Scientist: The target is a Cro/CI family transcriptional regulator: MDLRTYLDAERGRLVKLAAAIGAHASDLSAWANKKRPVPIPFGWPIERETDGQVRRVDLFSADVIPDIWPELAQRKETA

The starting design is an antibody Fv: VH: QVQLQQSGPDVVRPGVSVKISCKGSGYTFTRYLMHWVKQSHAKSLEWIGVIRPRDGKTKYNQKFKGKAAITVDKSSSTAYLELARLTSEDSAIYYCASINLKDFEVYWGQGTSVTVSS VL: DIVLTQSPATLSVTPGDSVSLSCRASQTIGMYLHWYQQKSHESPRLLIKYARMLASGIPSRFSGSGSGTDFTLSINSVETEDFGMYFCQQSRNRPWTFGAGTKLELK

Structure prediction before any mutation:
Amino acid sequence: MDLRTYLDAERGRLVKLAAAIGAHASDLSAWANKKRPVPIPFGWPIERETDGQVRRVDLFSADVIPDIWPELAQRKETA
Amino acid sequence: QVQLQQSGPDVVRPGVSVKISCKGSGYTFTRYLMHWVKQSHAKSLEWIGVIRPRDGKTKYNQKFKGKAAITVDKSSSTAYLELARLTSEDSAIYYCASINLKDFEVYWGQGTSVTVSS
Amino acid sequence: DIVLTQSPATLSVTPGDSVSLSCRASQTIGMYLHWYQQKSHESPRLLIKYARMLASGIPSRFSGSGSGTDFTLSINSVETEDFGMYFCQQSRNRPWTFGAGTKLELK
Repeated sequence: MDLRTYLDAERGRLVKLAAAIGAHASDLSAWANKKRPVPIPFGWPIERETDGQVRRVDLFSADVIPDIWPELAQRKETA
Repeated sequence: QVQLQQSGPDVVRPGVSVKISCKGSGYTFTRYLMHWVKQSHAKSLEWIGVIRPRDGKTKYNQKFKGKAAITVDKSSSTAYLELARLTSEDSAIYYCASINLKDFEVYWGQGTSVTVSS
Repeated sequence: DIVLTQSPATLSVTPGDSVSLSCRASQTIGMYLHWYQQKSHESPRLLIKYARMLASGIPSRFSGSGSGTDFTLSINSVETEDFGMYFCQQSRNRPWTFGAGTKLELK
């Protein structure tokens, strides 16, 4: 699911997720509202700390994923 | 121990080409993108372009299209920068930099000096 | 192309001083701003990545702040090994671009 949808699903998720990934809550809100892009180093932490509900493919465009996480391209090939 | 070893300095005449090598060791070569950077003066850094070693896909700074060609030999973990039709404006130090985008880990080569003299 | 404007061009300090170096982008780049140190005859060394994250092996006296267009590198209590050039670099858009640098020198 997209990041905004995840954060809106339950009260307090913004502050909790921001603390868990080491980001300011205002930055995480700006990322969720697409005011500013998610920094690449937060991609995996967001996926991890949302238990896979917000995936890296939900945060970044398909054309950059193979450059950042080539293992995701390899997993698709094995299907 | 990660190392990027670049080829030695070149002194060349105007109008010729030069090919700089950058050999990586101590890391998985295909998991990093290889960038090239020009430094004409101690203060002036310019991004030339990038190659993805897995498939050789390149992106160039428009300023360097027609001047620079980036290639890779992944079997030897070596990237190359070729500079064509050199002029005095091409005299610079050229760096390779291997960058892991997911963590922004950056390893730099030692630099290769290219001097174009008449 | 995104222009990065660094100020001041030169900063003369005494060891023990605390300093701030500015980098301003011509358009928003989010947190896609990185800081490098370069000493004479050496390759650049990554200090700060993504505006605020300390790179591996970098002393905690270095810190970064900002997002969007205005960014700051801070050095708390400058040491003699800190003198040299400091560059900002953006990775939001291709081509990647660098600032012209700030020279940190002994007063």

How does it sit on the target?

Colleague: Every structure and outcome here is a model's prediction, and none has been checked by experiment. Numbering is sequential along each chain. In VH, Leu33 and Arg52 meet target Asp67, the arginine through a salt bridge. VH Leu101 rests against target Asp67 and Ile68, and VH Lys102 against target Trp69. VL Met31, Tyr32, Tyr50, Met53 and Arg92 cover the target's Pro37 to Phe42 stretch, while VL Arg52 pairs with target Asp27.

Scientist: Is VH p.Lys102Glu with VL p.Arg92Gln an upgrade over the starting design?

Colleague: Yes, a large predicted upgrade, and it becomes the parent sequence. In CDR-H3, Glu102 keeps the lysine's packing against target Trp69 and adds a hydrogen bond to it. In CDR-L3, Gln92 gives up the arginine's contact with target Pro37. A carboxylate can accept a hydrogen bond where lysine's side chain cannot, which may explain the gain, but neither substitution is isolated.

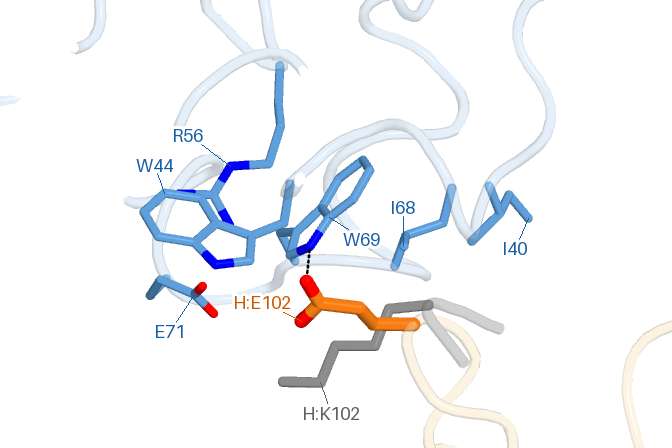
VH p.Lys102Glu, with the old side chain gray, the new one orange, and target residues including Ile68, Trp69 and Glu71 blue. These views use one predicted model apiece and draw its polar contacts as dashes; the discussion ignores those that don't recur across predictions.

Scientist: Is VH p.Asp103Thr with VL p.Arg52Tyr worth synthesizing for tighter binding?

Colleague: Yes, likely worth it: predicted binding improves, and both carry forward. VH position 103 makes no lasting target contact before or after. VL Arg52, in CDR-L2, has already lost its salt bridge in the parent sequence, and the tyrosine only grazes target Phe42. These contacts leave the gain unexplained.

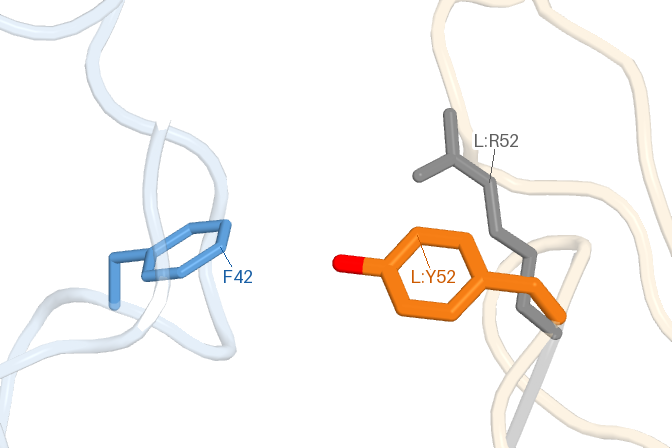
VL p.Arg52Tyr with target Phe42.

Scientist: Assess whether VH p.Leu101Phe with VH p.Glu102Ile damages binding.

Colleague: It does; predicted binding suffers badly, so the parent sequence stays. There, VH Leu101 lies against target Asp67 and Ile68, and VH Glu102 hydrogen-bonds to target Trp69. The variant cannot be placed reliably, so its contacts are unknown. Phenylalanine may be too bulky, and isoleucine's side chain cannot hydrogen-bond; either could be responsible.

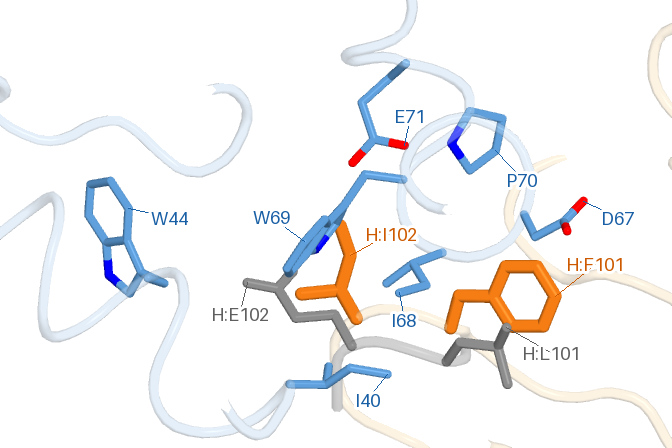
VH p.Leu101Phe and p.Glu102Ile with target residues including Asp67, Ile68 and Trp69.

Scientist: Is the binder improved by VH p.Asn100Arg?

Colleague: It appears so in the model, and the substitution joins the parent sequence. Asn100, in CDR-H3, only brushes target Ile68, whereas arginine forms a salt bridge with target Glu71. Its longer reach and positive charge probably suit this acidic part of the target.

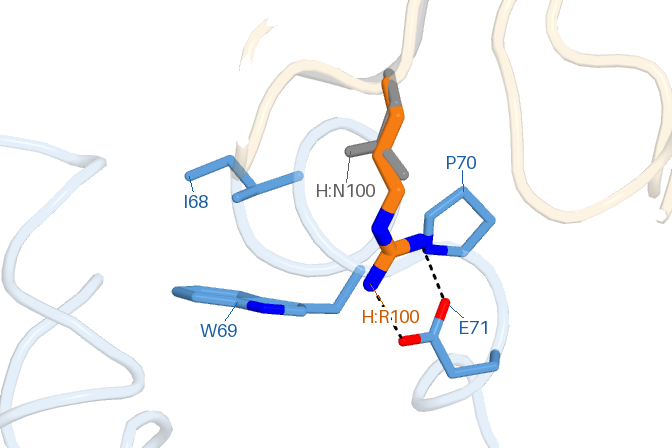
VH p.Asn100Arg with target Ile68, Trp69, Pro70 and Glu71.

Scientist: Is VH p.Arg54Ser with VL p.Tyr32Arg an upgrade over the parent sequence?

Colleague: No, a steep predicted downgrade. VH position 54, in CDR-H2, only skims the target either way. In CDR-L1, Arg32 still lies against target Ile40 but lacks the tyrosine's hydrogen bond to that residue's backbone. VL Met31 also loses target Pro41 and Phe42, and VH Asp55 ends up near the like charge of target Glu77. The VL losses are a plausible cause, though this step cannot separate the substitutions.

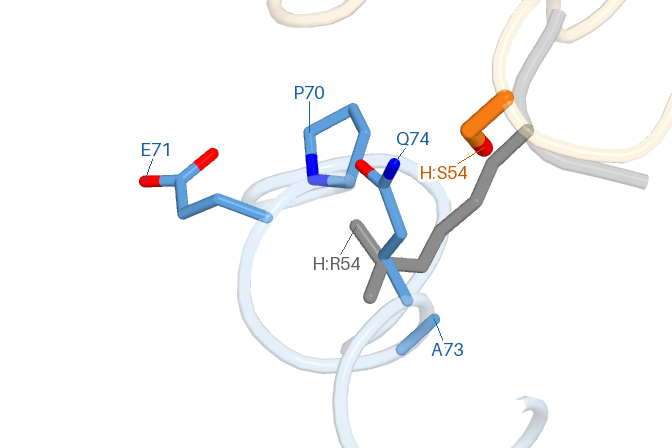
VH p.Arg54Ser with target Pro70, Glu71, Ala73 and Gln74.

Scientist: Is VH p.Leu33Lys worth making if I want tighter binding?

Colleague: No, it is expected to bind far worse. Leu33, in CDR-H1, sits against target Asp67, and with lysine no dependable binding arrangement emerges. A positive charge beside an aspartate sounds attractive, but partly burying it may cost more than any pairing returns.

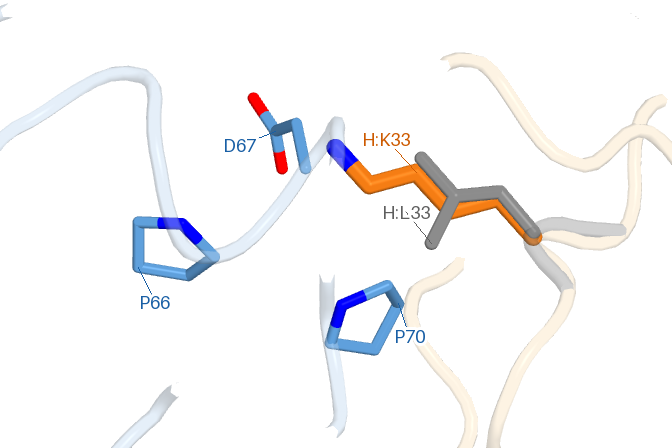
VH p.Leu33Lys overlaid on the parent's pose, with target Pro66, Asp67 and Pro70.

Scientist: Does VL p.Tyr32Phe with VL p.Met53Leu damage binding?

Colleague: It does; computed binding falls sharply. Phenylalanine keeps the packing against target Ile40 but, lacking the hydroxyl, loses the backbone hydrogen bond. In CDR-L2, Leu53 hardly reaches target Pro41, which the methionine rests against. VL Met31 again loses target Pro41 and Phe42, and a new hydrogen bond from VH Arg54 to the backbone of target Glu71 does not compensate. Both substitutions may contribute.

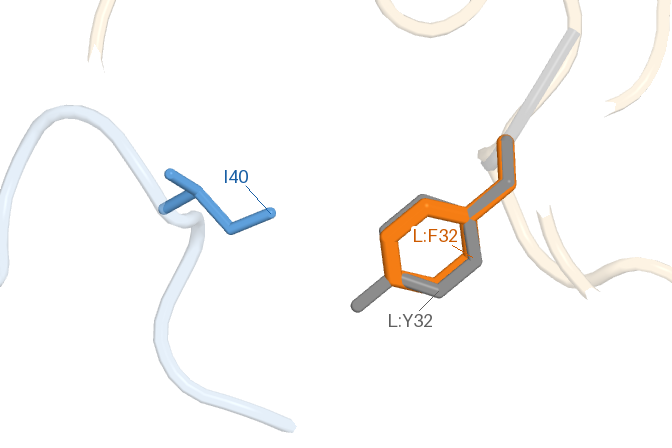
VL p.Tyr32Phe with target Ile40, the earlier binder overlaid on the new pose.

Scientist: Is the binder improved by VH p.Arg100Glu with VL p.Arg94Asp?

Colleague: It appears not; predicted binding worsens. Two salt bridges disappear: VH Arg100 with target Glu71, and VL Arg94, in CDR-L3, with target Asp67. VH Glu100 merely grazes target Ile68, and VL Asp94 holds no stable contact. Acidic side chains seem a poor match for this acidic surface, though each one's share is unclear.

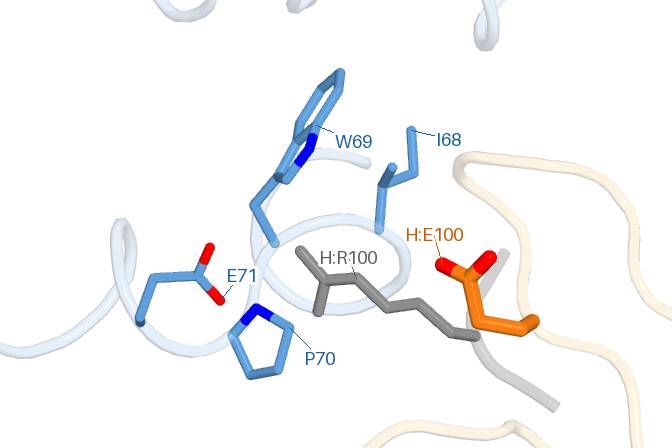
VH p.Arg100Glu with target Ile68 through Glu71.

Scientist: Is VH p.Arg52Tyr with VH p.Glu102Tyr an upgrade?

Colleague: No, the model makes it a major downgrade. In the parent sequence, Arg52 of CDR-H2 lies against target Pro66 and pairs with target Asp67, while VH Glu102 bonds to target Trp69 despite sitting near the negative target Glu71. The variant has no trustworthy placement. Losing the salt bridge or accommodating two aromatic rings could be the problem.

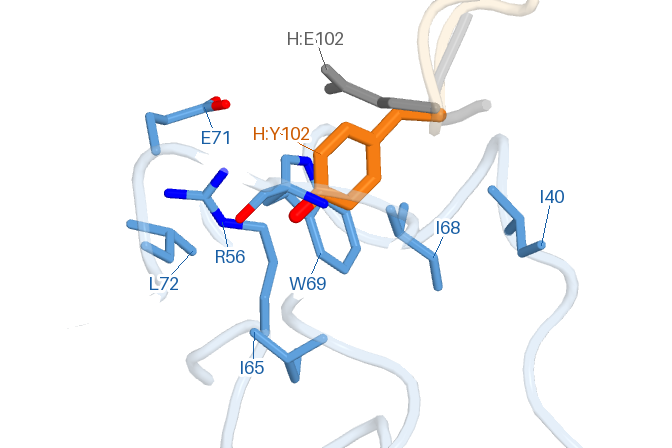
VH p.Glu102Tyr overlaid on the parent's pose, with target residues including Ile68, Trp69 and Glu71.

Scientist: Is VH p.Glu102Pro worth synthesizing for tighter binding?

Colleague: No, it is predicted to bind much worse, and the model finds no convincing fit. Proline removes the carboxylate and constrains the CDR-H3 backbone, so it may disturb both the bond to target Trp69 and the loop's shape. Any relief of repulsion from target Glu71 seems outweighed.

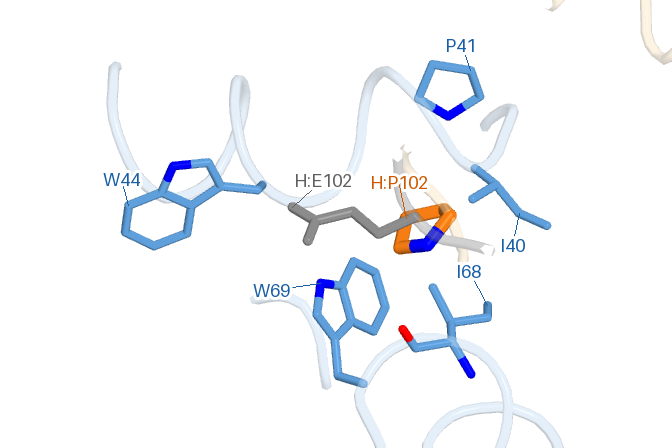
VH p.Glu102Pro overlaid on the parent's pose, with target residues including Trp44, Ile68 and Trp69.

Scientist: Assess whether VH p.Arg54Leu damages binding.

Colleague: It doesn't; predicted binding is stable, and the parent sequence stays. Arginine lightly touches target Pro70, Glu71 and Ala73, while leucine settles against target Gln74. This looks like a tolerant edge position, which points toward VL p.Tyr32Arg as the trouble in the earlier pair, although serine here is never tried alone.

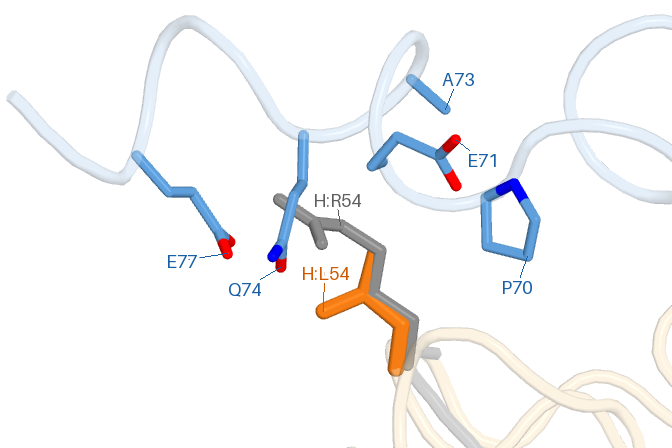
VH p.Arg54Leu with target Pro70, Glu71, Ala73, Gln74 and Glu77.

Scientist: Is the binder improved by VH p.Arg31Lys?

Colleague: It appears not; the prediction hardly changes, so arginine stays. Either residue at this CDR-H1 position just brushes target Pro70 and Glu71, and the swap preserves the positive charge.

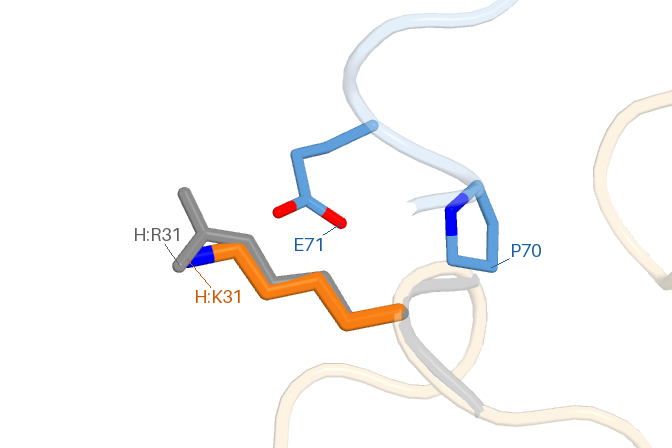
VH p.Arg31Lys with target Pro70 and Glu71.

Scientist: Is VL p.Tyr32Phe with VL p.Tyr52Thr an upgrade?

Colleague: No, a large predicted downgrade. VL Thr52 gives up only a faint contact with target Phe42. VL Phe32 stays against target Ile40 without the backbone hydrogen bond, and VL Met31 once more loses target Pro41 and Phe42. The recurring pattern suggests that the Tyr32 hydroxyl holds CDR-L1 in place, though phenylalanine always arrives with another substitution.

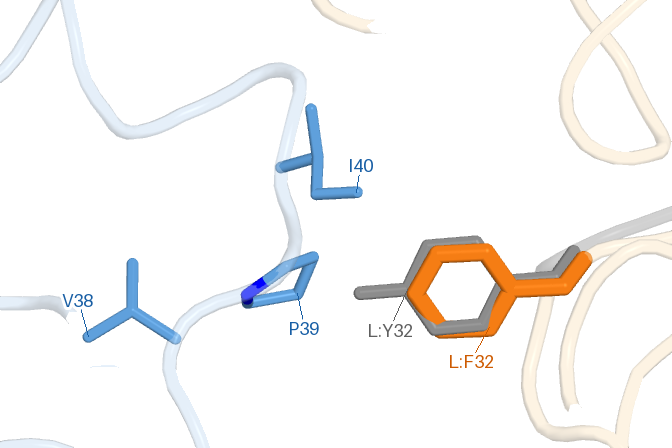
VL p.Tyr32Phe with target Val38, Pro39 and Ile40.

Scientist: Would VL p.Tyr32Trp be worth making for tighter binding?

Colleague: No, modelled binding is far worse. Tyrosine both packs against target Ile40 and bonds to its backbone, whereas the tryptophan variant cannot be positioned with any certainty. Tryptophan is larger and carries its hydrogen-bond donor elsewhere. Together with arginine and phenylalanine, it suggests that this site needs tyrosine's particular geometry of ring and hydroxyl.

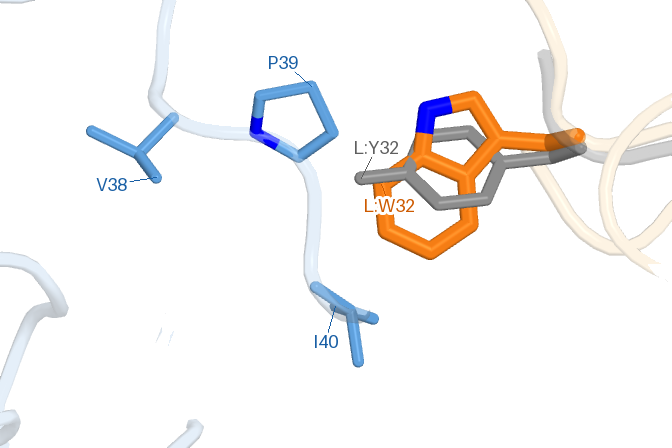
VL p.Tyr32Trp overlaid on the parent's pose, with target Val38, Pro39 and Ile40.

Scientist: Does VL p.Arg94Asn damage binding?

Colleague: It doesn't; computed binding holds steady, and the parent sequence is kept. The salt bridge to target Asp67 disappears and asparagine makes no lasting contact, so that bridge seems dispensable, perhaps because VH Arg52 also pairs with the same aspartate. This hints that VH p.Arg100Glu drives the loss in the double charge reversal, although aspartate at VL position 94 could cost more than neutral asparagine.

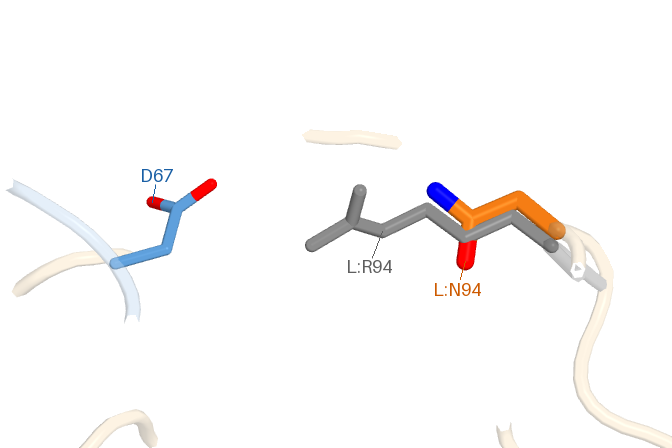
VL p.Arg94Asn with target Asp67.

Scientist: Is the binder improved by VH p.Arg52Thr with VH p.Arg100Ser?

Colleague: It appears not; predicted binding worsens greatly, with no reliable structure for the complex. The arginines pair with target Asp67 and Glu71 respectively, and short, neutral side chains can supply neither salt bridge. That probably explains the loss, without showing which matters more.

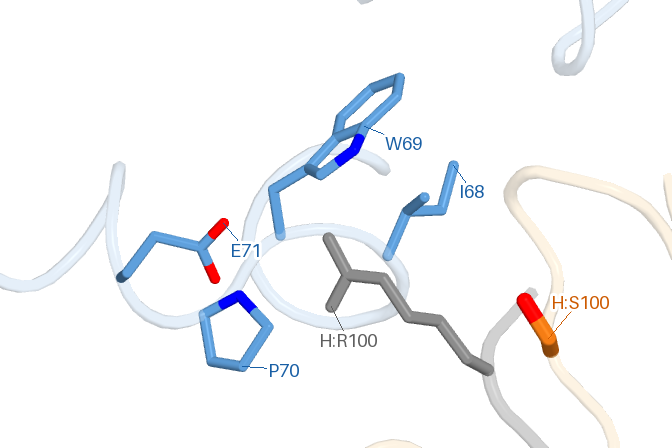
VH p.Arg100Ser with target Ile68 through Glu71.

Scientist: Is VH p.Arg31Lys with VH p.Leu33Phe an upgrade?

Colleague: No, it's a predicted downgrade. VH Lys31 grazes only target Pro70. VH Phe33 keeps the leucine's contact with target Asp67 and adds target Pro70, and VH Glu102 gains target Ile68, but VH Arg52 loses its packing against target Pro66. Since p.Arg31Lys alone is neutral, phenylalanine is the likelier cause, perhaps by crowding VH Arg52. Extra contacts need not mean a better fit.

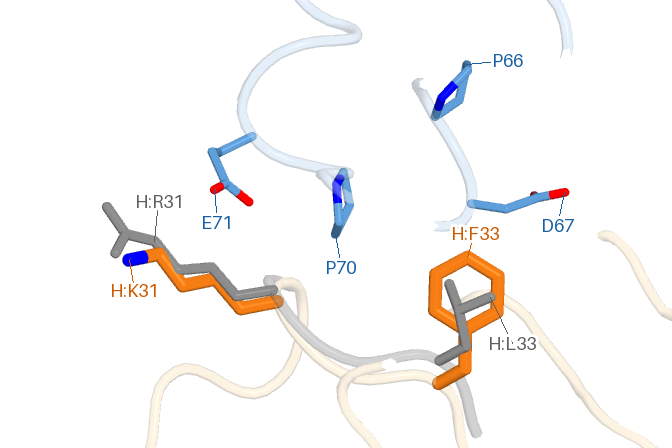
VH p.Leu33Phe and p.Arg31Lys with target Pro66, Asp67, Pro70 and Glu71.

Scientist: Which design comes out best overall?

Colleague: The one carrying VH p.Asn100Arg, p.Lys102Glu and p.Asp103Thr with VL p.Arg52Tyr and p.Arg92Gln. It is predicted to bind far better than the start, with a confidently modelled interface: VH: QVQLQQSGPDVVRPGVSVKISCKGSGYTFTRYLMHWVKQSHAKSLEWIGVIRPRDGKTKYNQKFKGKAAITVDKSSSTAYLELARLTSEDSAIYYCASIRLETFEVYWGQGTSVTVSS VL: DIVLTQSPATLSVTPGDSVSLSCRASQTIGMYLHWYQQKSHESPRLLIKYAYMLASGIPSRFSGSGSGTDFTLSINSVETEDFGMYFCQQSQNRPWTFGAGTKLELK

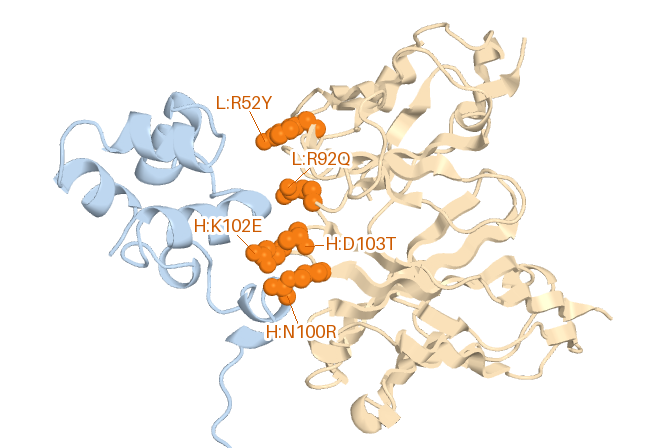
The whole final complex, with the target pale blue, the binder pale orange, and side chains that differ from the start as orange spheres.

Scientist: So what does this target want from a binder?

Colleague: The predictions favor a grip on two patches. At the target's Pro66 to Glu71 stretch, they favor long, positive side chains reaching the acids: VH Arg100 for target Glu71 and, judging from paired substitutions only, VH Arg52 for target Asp67. They also favor glutamate at VH 102 to hydrogen-bond with target Trp69, and a medium-sized hydrophobic leucine at VH 33 and possibly VH 101.

At the target's Pro39 to Phe42 stretch, they favor VL Tyr32 bonding to the backbone of target Ile40, with VL Met31, Tyr50 and Met53 supplying nonpolar packing. VH 31, VH 54 and VL 94 each tolerate the single substitution tried there, without gain. The predictions argue against replacing VL Tyr32 even with another aromatic, putting lysine or a bulky ring at VH 33, placing proline at VH 102, or stripping away the VH arginines that pair with the target's acids.